Editing a minibinder against a CheX-like domain

The target is a chemotaxis phosphatase CheX-like domain-containing protein from Planctomycetaceae, and the sequence used may be just one domain of it. The binder is a helical minibinder of 69 residues. All structures here are computed, and each verdict on binding comes from rating a modelled interface, not from a measurement.

Target sequence: MTEPYASPSAWIIPFCDAATEVFLCMLQATCQIQSIRPPDSAPPLESITIAIDLTGTAPGRVILSVAESVADQFVERLTGFGAEGDLGLLRDIVGEVANMVAGSGKGNLPQLGFLIGTPRQLTAEEFINLSANWPLRQTATLETSFGLCLLDVSWNFQFATPSADTPLPETV

Starting binder: MKEEFKRILKEAGVNLPASELDAMFDTLSRLLGEEGMREFMEFLRIKGPSSYEEVMEAFLAFLVERQRQ

Computed backbone of the complex, before any changes:
């Protein structure tokens, strides 16, 4: 088959596969990778941007960013009701979707053994600041039945060097 | 196997203190197991990462490729 041109190794794919599964199984919707890009300074974030921190030996972060119209569809598909402009509900539901994506992604990369934190909202400024500090990052634009979504995954591997007496890592 | 790991990275141009290389090896070996670490070291010989970040990106790429097999 065709080999990838000039693209970096696409290590975000397990999370994109996770998103595809969540959209199909929980949202009755399609979701596929439109593009994958290395870190960019431009923040094409939508109005609802949720981050989930991953902790453990391989600290990381999963970010899902969606337009309000996409979040409306999430609410309708998960609750059966319209959001009716309830921004708090929209944020909570996008957080639930992000949590499901992170959880499915954990299952796709079991060797990393990370723990999934709670969803939190980001502003575009916060995203830019976080992105500047973590260069191991890939961003996918996902083409979905509801419109485009942005999925961003980053890692900040840190190895403890100093203590021979440190107990087994607490990552499990 | 640890000394070979450090030699592979040093020859590729990774300039890290020995204690950091030791910690990296110990952690990666725990995550991958002995056979997985051996396979990863062959992957590193081929990729030739020359910095800490390149090593860790190679590790992520290795996990993805191994999972798809």
């Amino acid at each position: 088959m065709t080999e990838p041109y000039a693209s970096p190794s696409a290590w975000i794919i397990p999370f994109c596969d996770a998103a595809t599964e969540v959209f199909l199984c929980m949202l009755q919707a399609t979701c596929q990778i439109q593009s994958i890009r290395p870190p960019d300074s431009a923040p094409p974030l939508e109005s609802i941007t949720i981050a989930i921190d991953l902790t453990g030996t391989a600290p990381g972060r999963v970010i899902l960013s969606v337009a309000e119209s996409v979040a409306d569809q999430f609410v309708e598909r998960l609750t059966g009701f319209g959001a009716e402009g309830d921004l708090g509900l929209l944020r909570d539901i996008v957080g639930e979707v992000a949590n499901m994506v992170a959880g499915s992604g954990k299952g796709n990369l079991p060797q990393l053994g990370f723990l999934i934190g709670t969803p939190r909202q980001l502003t575009a400024e916060e995203f830019i600041n976080l992105s500047a500090n973590w260069p191991l990052r890939q961003t996918a634009t996902l083409e979905t039945s509801f419109g485009l979504c942005l999925l961003d995954v980053s890692w900040n591997f840190q190895f403890a060097t100093p203590s021979a007496d440190t107990p087994l890592p607490e990552t499990v | 196997m640890k000394e070979e790991f450090k030699r592979i990275l040093k020859e590729a141009g990774v300039n890290l203190p020995a204690s950091e290389l030791d910690a990296m090896f110990d952690t990666l070996s725990r995550l991958l197991g002995e056979e997985g670490m051996r396979e990863f070291m062959e992957f590193l010989r081929i990729k030739g990462p020359s910095s800490y970040e390149e090593v860790m990106e190679a590790f992520l790429a290795f996990l993805v490729e191994r999972q798809r097999q």

The site on the target includes the aromatic residues Trp11, Trp155, Phe157 and Phe159, along with Pro14, Pro135 and the stretch from Asn108 to Leu112. The starting binder meets it mainly with helix 4, while helix 2 lies against the target's Phe159. Each candidate is made from the working design, the best so far, and compared with it. All edits are to the binder.

1. With M24H and R68H, the candidate is predicted to bind far worse. Met24, in helix 2, rests against the target's Phe159, while Arg68, in helix 4, only grazes the target's Ile13. The edited binder has no reliable placement, so its new contacts cannot be read. Histidine is more rigid than methionine and may fit poorly beside the ring, but either edit could be responsible. The starting binder remains the working design.

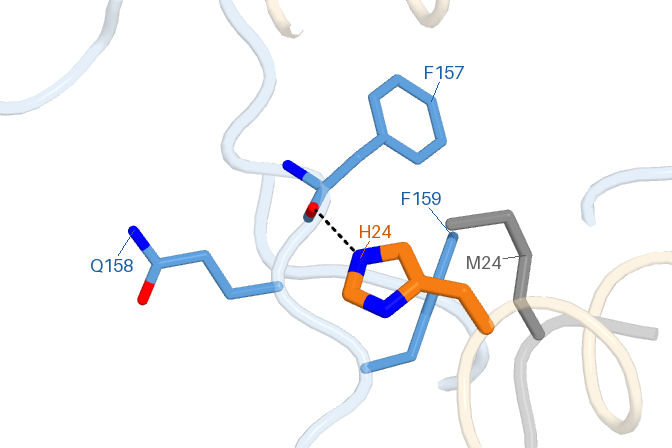
M24H near the target's Phe157, Gln158 and Phe159, with the old side chain in gray, the new one in orange and target residues in blue. Only one of the repeated predictions is pictured each time, with dashes for its possible hydrogen bonds; the text follows the consensus of the predictions, so the two can differ.

2. The candidate carrying M24D and M56Q underperforms in silico. Asp24 still touches the target's Phe159. In helix 4, Met56 lies against the target's Phe157 and Phe159, whereas Gln56 meets Leu136 and Phe159 and hydrogen bonds to the Phe157 backbone. The binder's Leu28, Val55 and Phe59 gain contact with Phe159, but its Tyr52 and Leu60 lose Phe157, including Tyr52's backbone hydrogen bond. Polar side chains probably cover this aromatic patch less well than the methionines do. Both edits are dropped.

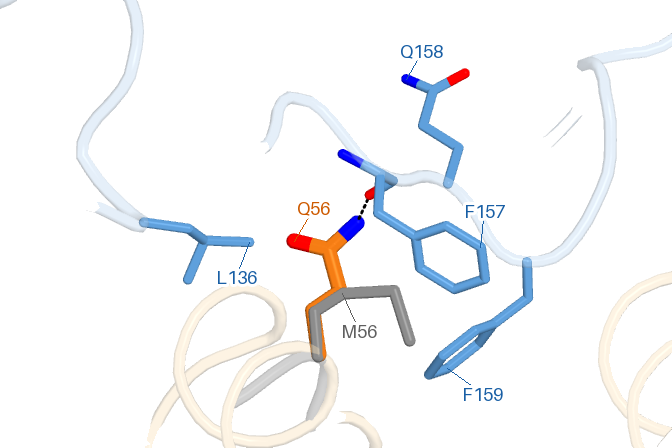
M56Q beside the target's Leu136, Phe157, Gln158 and Phe159.

3. L60V is expected to make a much weaker binder. Leu60, in helix 4, sits among the target's Trp11, Trp155 and Phe157, and with valine the complex can no longer be modelled with confidence. Valine is also hydrophobic, but it is shorter and less suited to a helix, so the likely need is for a side chain that reaches all these rings. Leu60 stays.

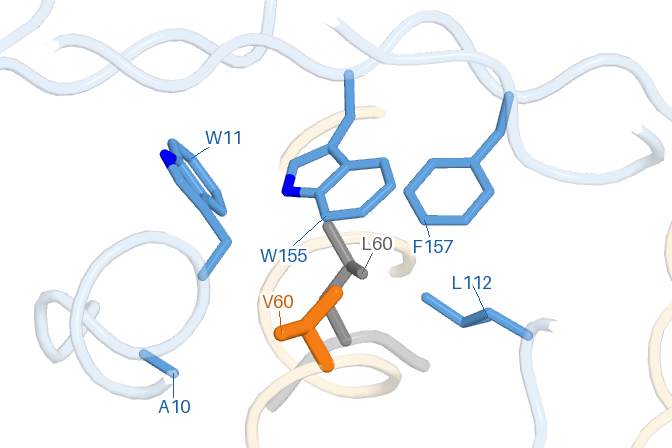
L60V with the target's Ala10, Trp11, Leu112, Trp155 and Phe157.

4. E53D together with L63H scores far below the working design in the prediction. Both positions are in helix 4, where Glu53 touches the target's Pro135 and Leu63 lies against its Gln111 and Leu112. The candidate finds no dependable binding position. The first edit keeps its charge, while the second puts a polar ring against a leucine and seems the more disruptive, though this pair cannot establish that. Neither is kept.

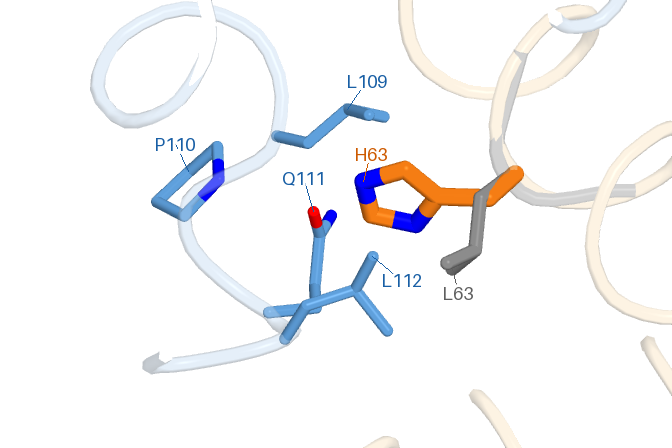
L63H, overlaid on the working design's pose, near the target's Leu109, Pro110, Gln111 and Leu112.

5. Pairing M24H with L63D gives a candidate predicted to bind much worse. The edits replace the methionine on the target's Phe159 and the leucine on its Gln111 and Leu112, and the resulting placement is uncertain. Burying aspartate's charge against Leu112 should be costly. However, M24H also appears in candidate 1, so the loss cannot be assigned to position 63 alone. The working design is unchanged.

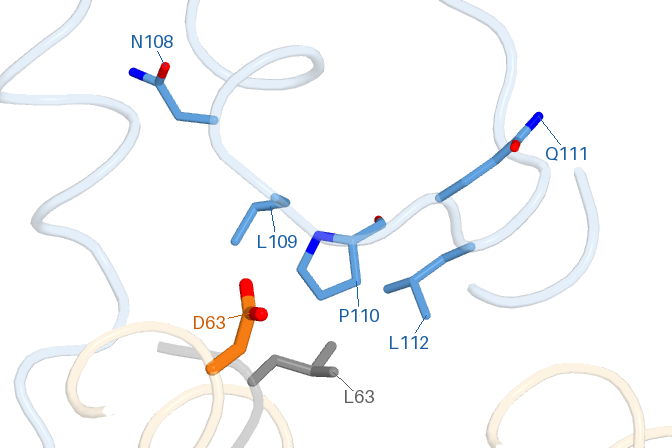
L63D facing the target's stretch from Asn108 to Leu112.

6. The combination of L63F and V64E underperforms by a wide margin in silico. Leu63 normally meets the target's Gln111 and Leu112, and the neighboring Val64 covers its Trp11 and Pro14. No trustworthy complex emerges. Phenylalanine keeps position 63 hydrophobic but may be the wrong shape, and glutamate brings charge to a nonpolar surface. Either could explain the result, and both are discarded.

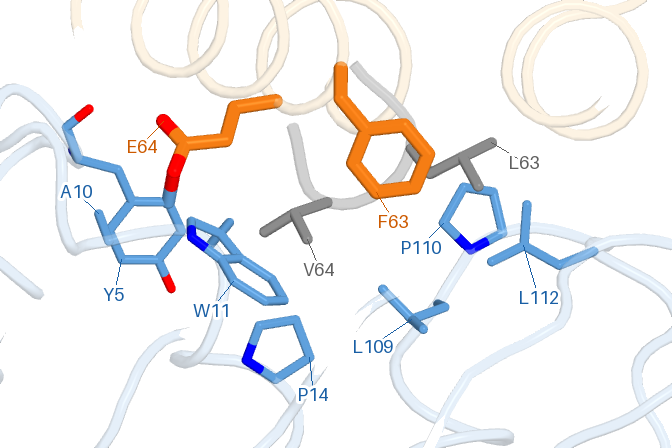
L63F and V64E with the target's Trp11, Pro14, Leu109 and Leu112 among the surrounding residues.

7. With A23M and L60E, the candidate is expected to be a far weaker binder. Ala23, in helix 2, only skims the target's Phe159, Ala160 and Thr161, whereas Leu60 occupies the aromatic cluster around Trp155. The model gives no firm placement. A carboxylate would lose its water among those rings, which makes L60E the likelier cause, although added bulk at position 23 may contribute. Neither edit carries forward.

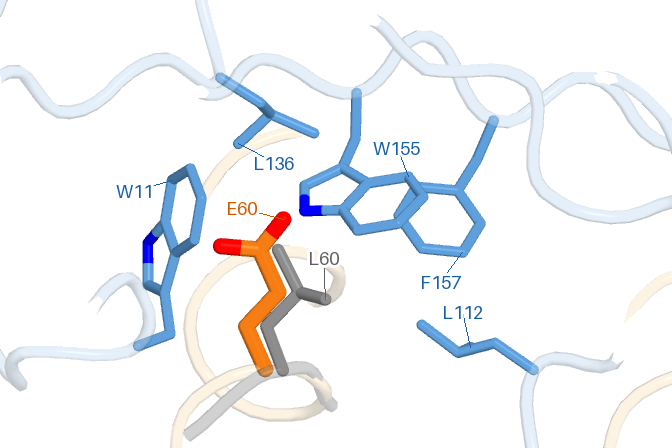
L60E, superimposed on the working design's pose, with the target's Trp11, Leu112, Leu136, Trp155 and Phe157.

8. T27V with L60G is predicted to bind far worse. Thr27, in helix 2, contacts the target's Phe159, and valine is a similarly sized replacement. Glycine, by contrast, removes the whole side chain that meets the target's Trp11, Trp155 and Phe157, and tends to loosen a helix. The binder again has no convincing pose. T27V is not tested alone, but the result fits a need for leucine's nonpolar bulk at position 60. Both edits are set aside.

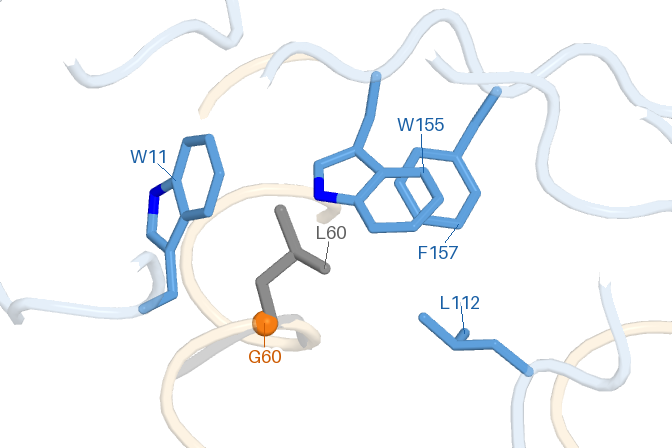
L60G, laid onto the working design's pose, near the target's Trp11, Leu112, Trp155 and Phe157.

9. The single edit F59V scores far below the working design in silico. Phe59, in helix 4, spans the target's Leu112 and Phe157, and the valine variant cannot be placed reliably. A small branched side chain probably leaves a gap where the ring lies, so hydrophobicity alone appears insufficient here too. Phe59 is retained.

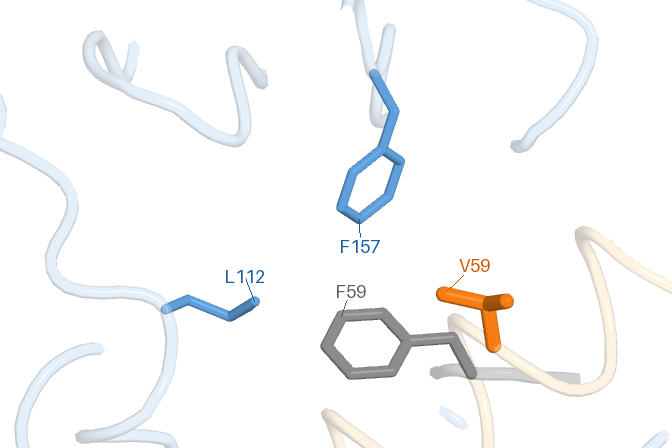
F59V, overlaid on the working design's pose, beside the target's Leu112 and Phe157.

10. The candidate with E53V and M56V is expected to be a weaker binder. Position 53 moves from the target's Pro135 to Leu136, and Val56 keeps Phe157 and Phe159 while adding Leu136. The binder's Ala23, Leu28 and Glu57 gain contacts with Ala160, Phe159 and Leu136, respectively, but its Tyr52 stops packing against Phe157. That loss also occurs in candidate 2, which hints that Met56 helps seat Tyr52, though both candidates carry a second edit. The working design stands.

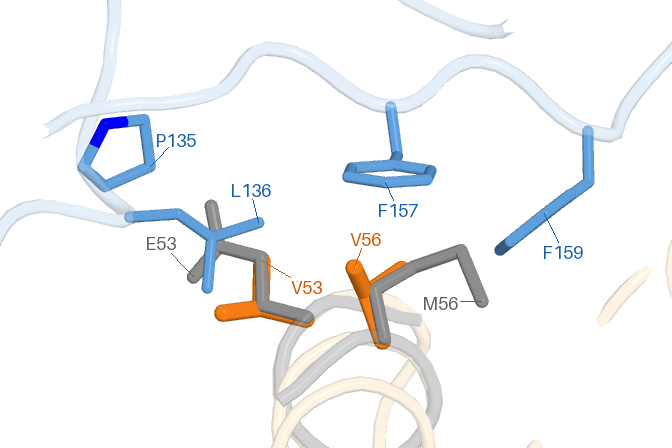
E53V and M56V with the target's Pro135, Leu136, Phe157 and Phe159.

11. E53D combined with Q67N outperforms the working design in silico. Each edit shortens a helix 4 side chain by one carbon. Asp53 still touches the target's Pro135. Asn67 keeps Gln67's hydrogen bond to the target's Asn108 backbone and, in place of packing on that residue, hydrogen bonds to Gln111. The binder's Tyr52 trades packing on Phe159 for a hydrogen bond to its backbone, and its Glu20 and Ala23 reach Ala160. The new hydrogen bonds plausibly help, though the edits are not separated. The tolerance of Asp53 also points to L63H as the trouble in candidate 4. This becomes the working design.

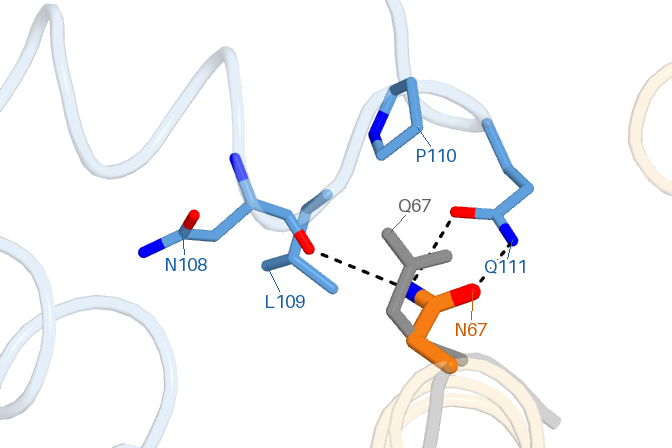
Q67N beside the target's Asn108, Leu109, Pro110 and Gln111.

12. Adding A61I gives a candidate predicted to bind better. Ala61, in helix 4, hardly reaches the target's Ser9 and Trp11, while isoleucine settles against both. The binder's Tyr52 regains its packing on Phe159, although its Glu20 and Ala23 lose Ala160. The larger nonpolar side chain likely fills unused space at the edge of the interface. The edit joins the working design.

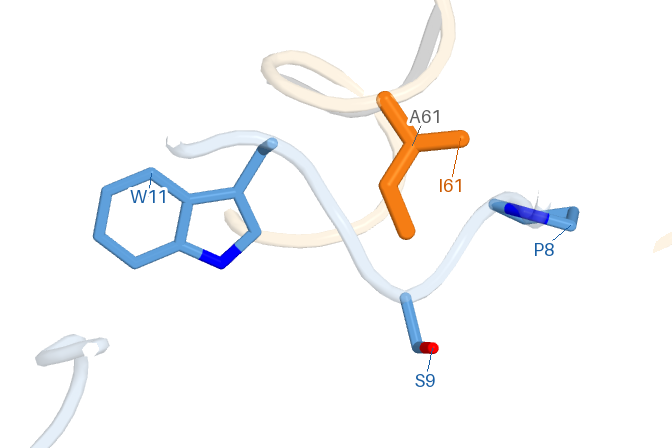
A61I with the target's Pro8, Ser9 and Trp11.

13. R68V underperforms in silico. Arg68 only brushes the target's Ile13, and valine makes no lasting contact. Elsewhere, the binder's Tyr52 loses its packing on Phe159, and its Leu63 loses Leu109. So light a direct contact does not readily explain the result; valine may instead unsettle the end of helix 4. Arg68 stays.

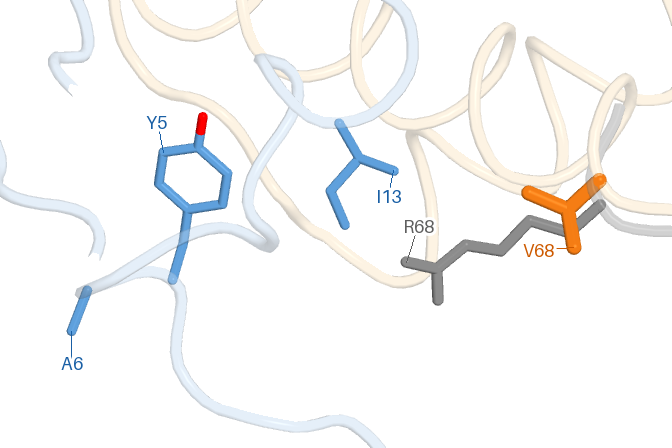
R68V near the target's Tyr5, Ala6 and Ile13.

14. With E20Q and A23G, both in helix 2, the candidate is expected to be a stronger binder. Glu20 has no steady contact, whereas neutral Gln20 lies against the target's Ala160. Gly23 still grazes Phe159 but no longer Thr161. The binder's Met24 gains a backbone-to-backbone hydrogen bond with Phe159 and touches Ala160, and its Leu28 reaches Phe159 as Tyr52 gives up packing there. Removing a charge and a methyl group may let this target loop lie closer, with neither edit credited alone. Both enter the working design.

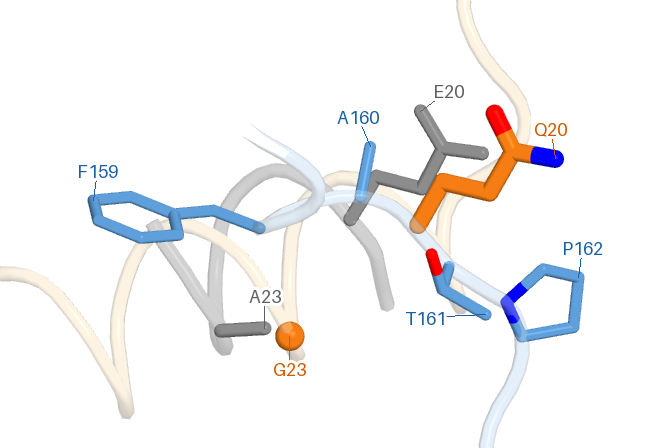
E20Q and A23G along the target's Phe159, Ala160, Thr161 and Pro162.

15. A58S with N67Q is predicted to bind far worse. Ala58, in helix 4, lightly touches the target's Tyr5. Serine loses that touch, and the binder's Lys47 also leaves Tyr5. Gln67 keeps the hydrogen bond to the target's Asn108 backbone but lacks the one to Gln111. This agrees with asparagine fitting better, but serine may share responsibility for so large a drop. Neither edit is adopted.

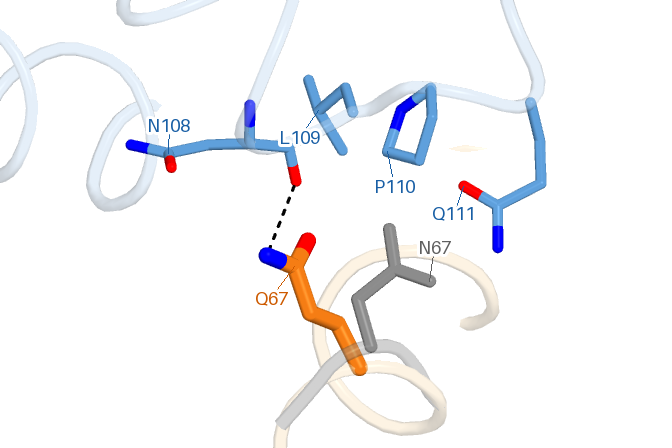
N67Q with the target's Asn108, Leu109, Pro110 and Gln111.

The best design overall is candidate 14, which carries E20Q, A23G, E53D, A61I and Q67N. It has a confidently modelled interface and is predicted to bind far better than the starting binder.

Final binder: MKEEFKRILKEAGVNLPASQLDGMFDTLSRLLGEEGMREFMEFLRIKGPSSYDEVMEAFLIFLVERNRQ

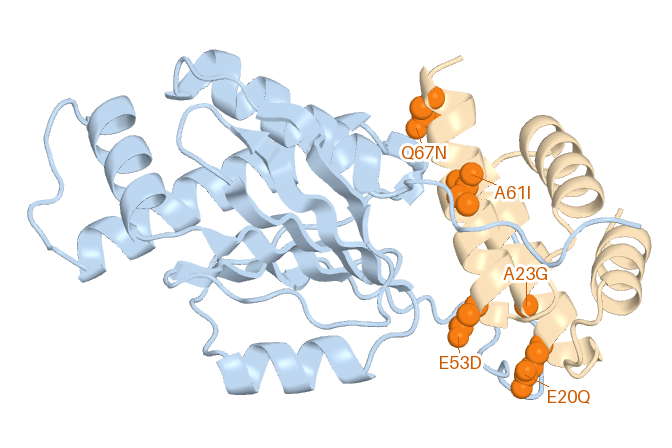
The whole final complex, with the target in pale blue, the binder in pale orange and side chains that differ from the start as orange spheres.

For this target, the predictions favor a well-fitted hydrophobic face on the binder's helix 4. Leu60 fills the space among the target's Trp11, Trp155 and Phe157, and Phe59 spans Leu112 and Phe157; both have direct support from single edits. Met56, Leu63 and Val64 complete the face and appear worth keeping, on evidence from paired edits. Beside it, a larger nonpolar residue, Ile61, is favored near the target's Ser9.

At the margins, the predictions favor hydrogen bonding and a close approach. The binder's Tyr52 bonds to the backbone of the target's Phe157 and Phe159, and its short Asn67 links Asn108 and Gln111. On helix 2, neutral Gln20 and small Gly23 are favored as a pair, with Met24, Thr27 and Leu28 covering the target's Phe159. The changes to avoid are shrinking the binder's Phe59 or Leu60, putting polar or charged groups into the hydrophobic face, and swapping the lightly contacting Arg68 for valine.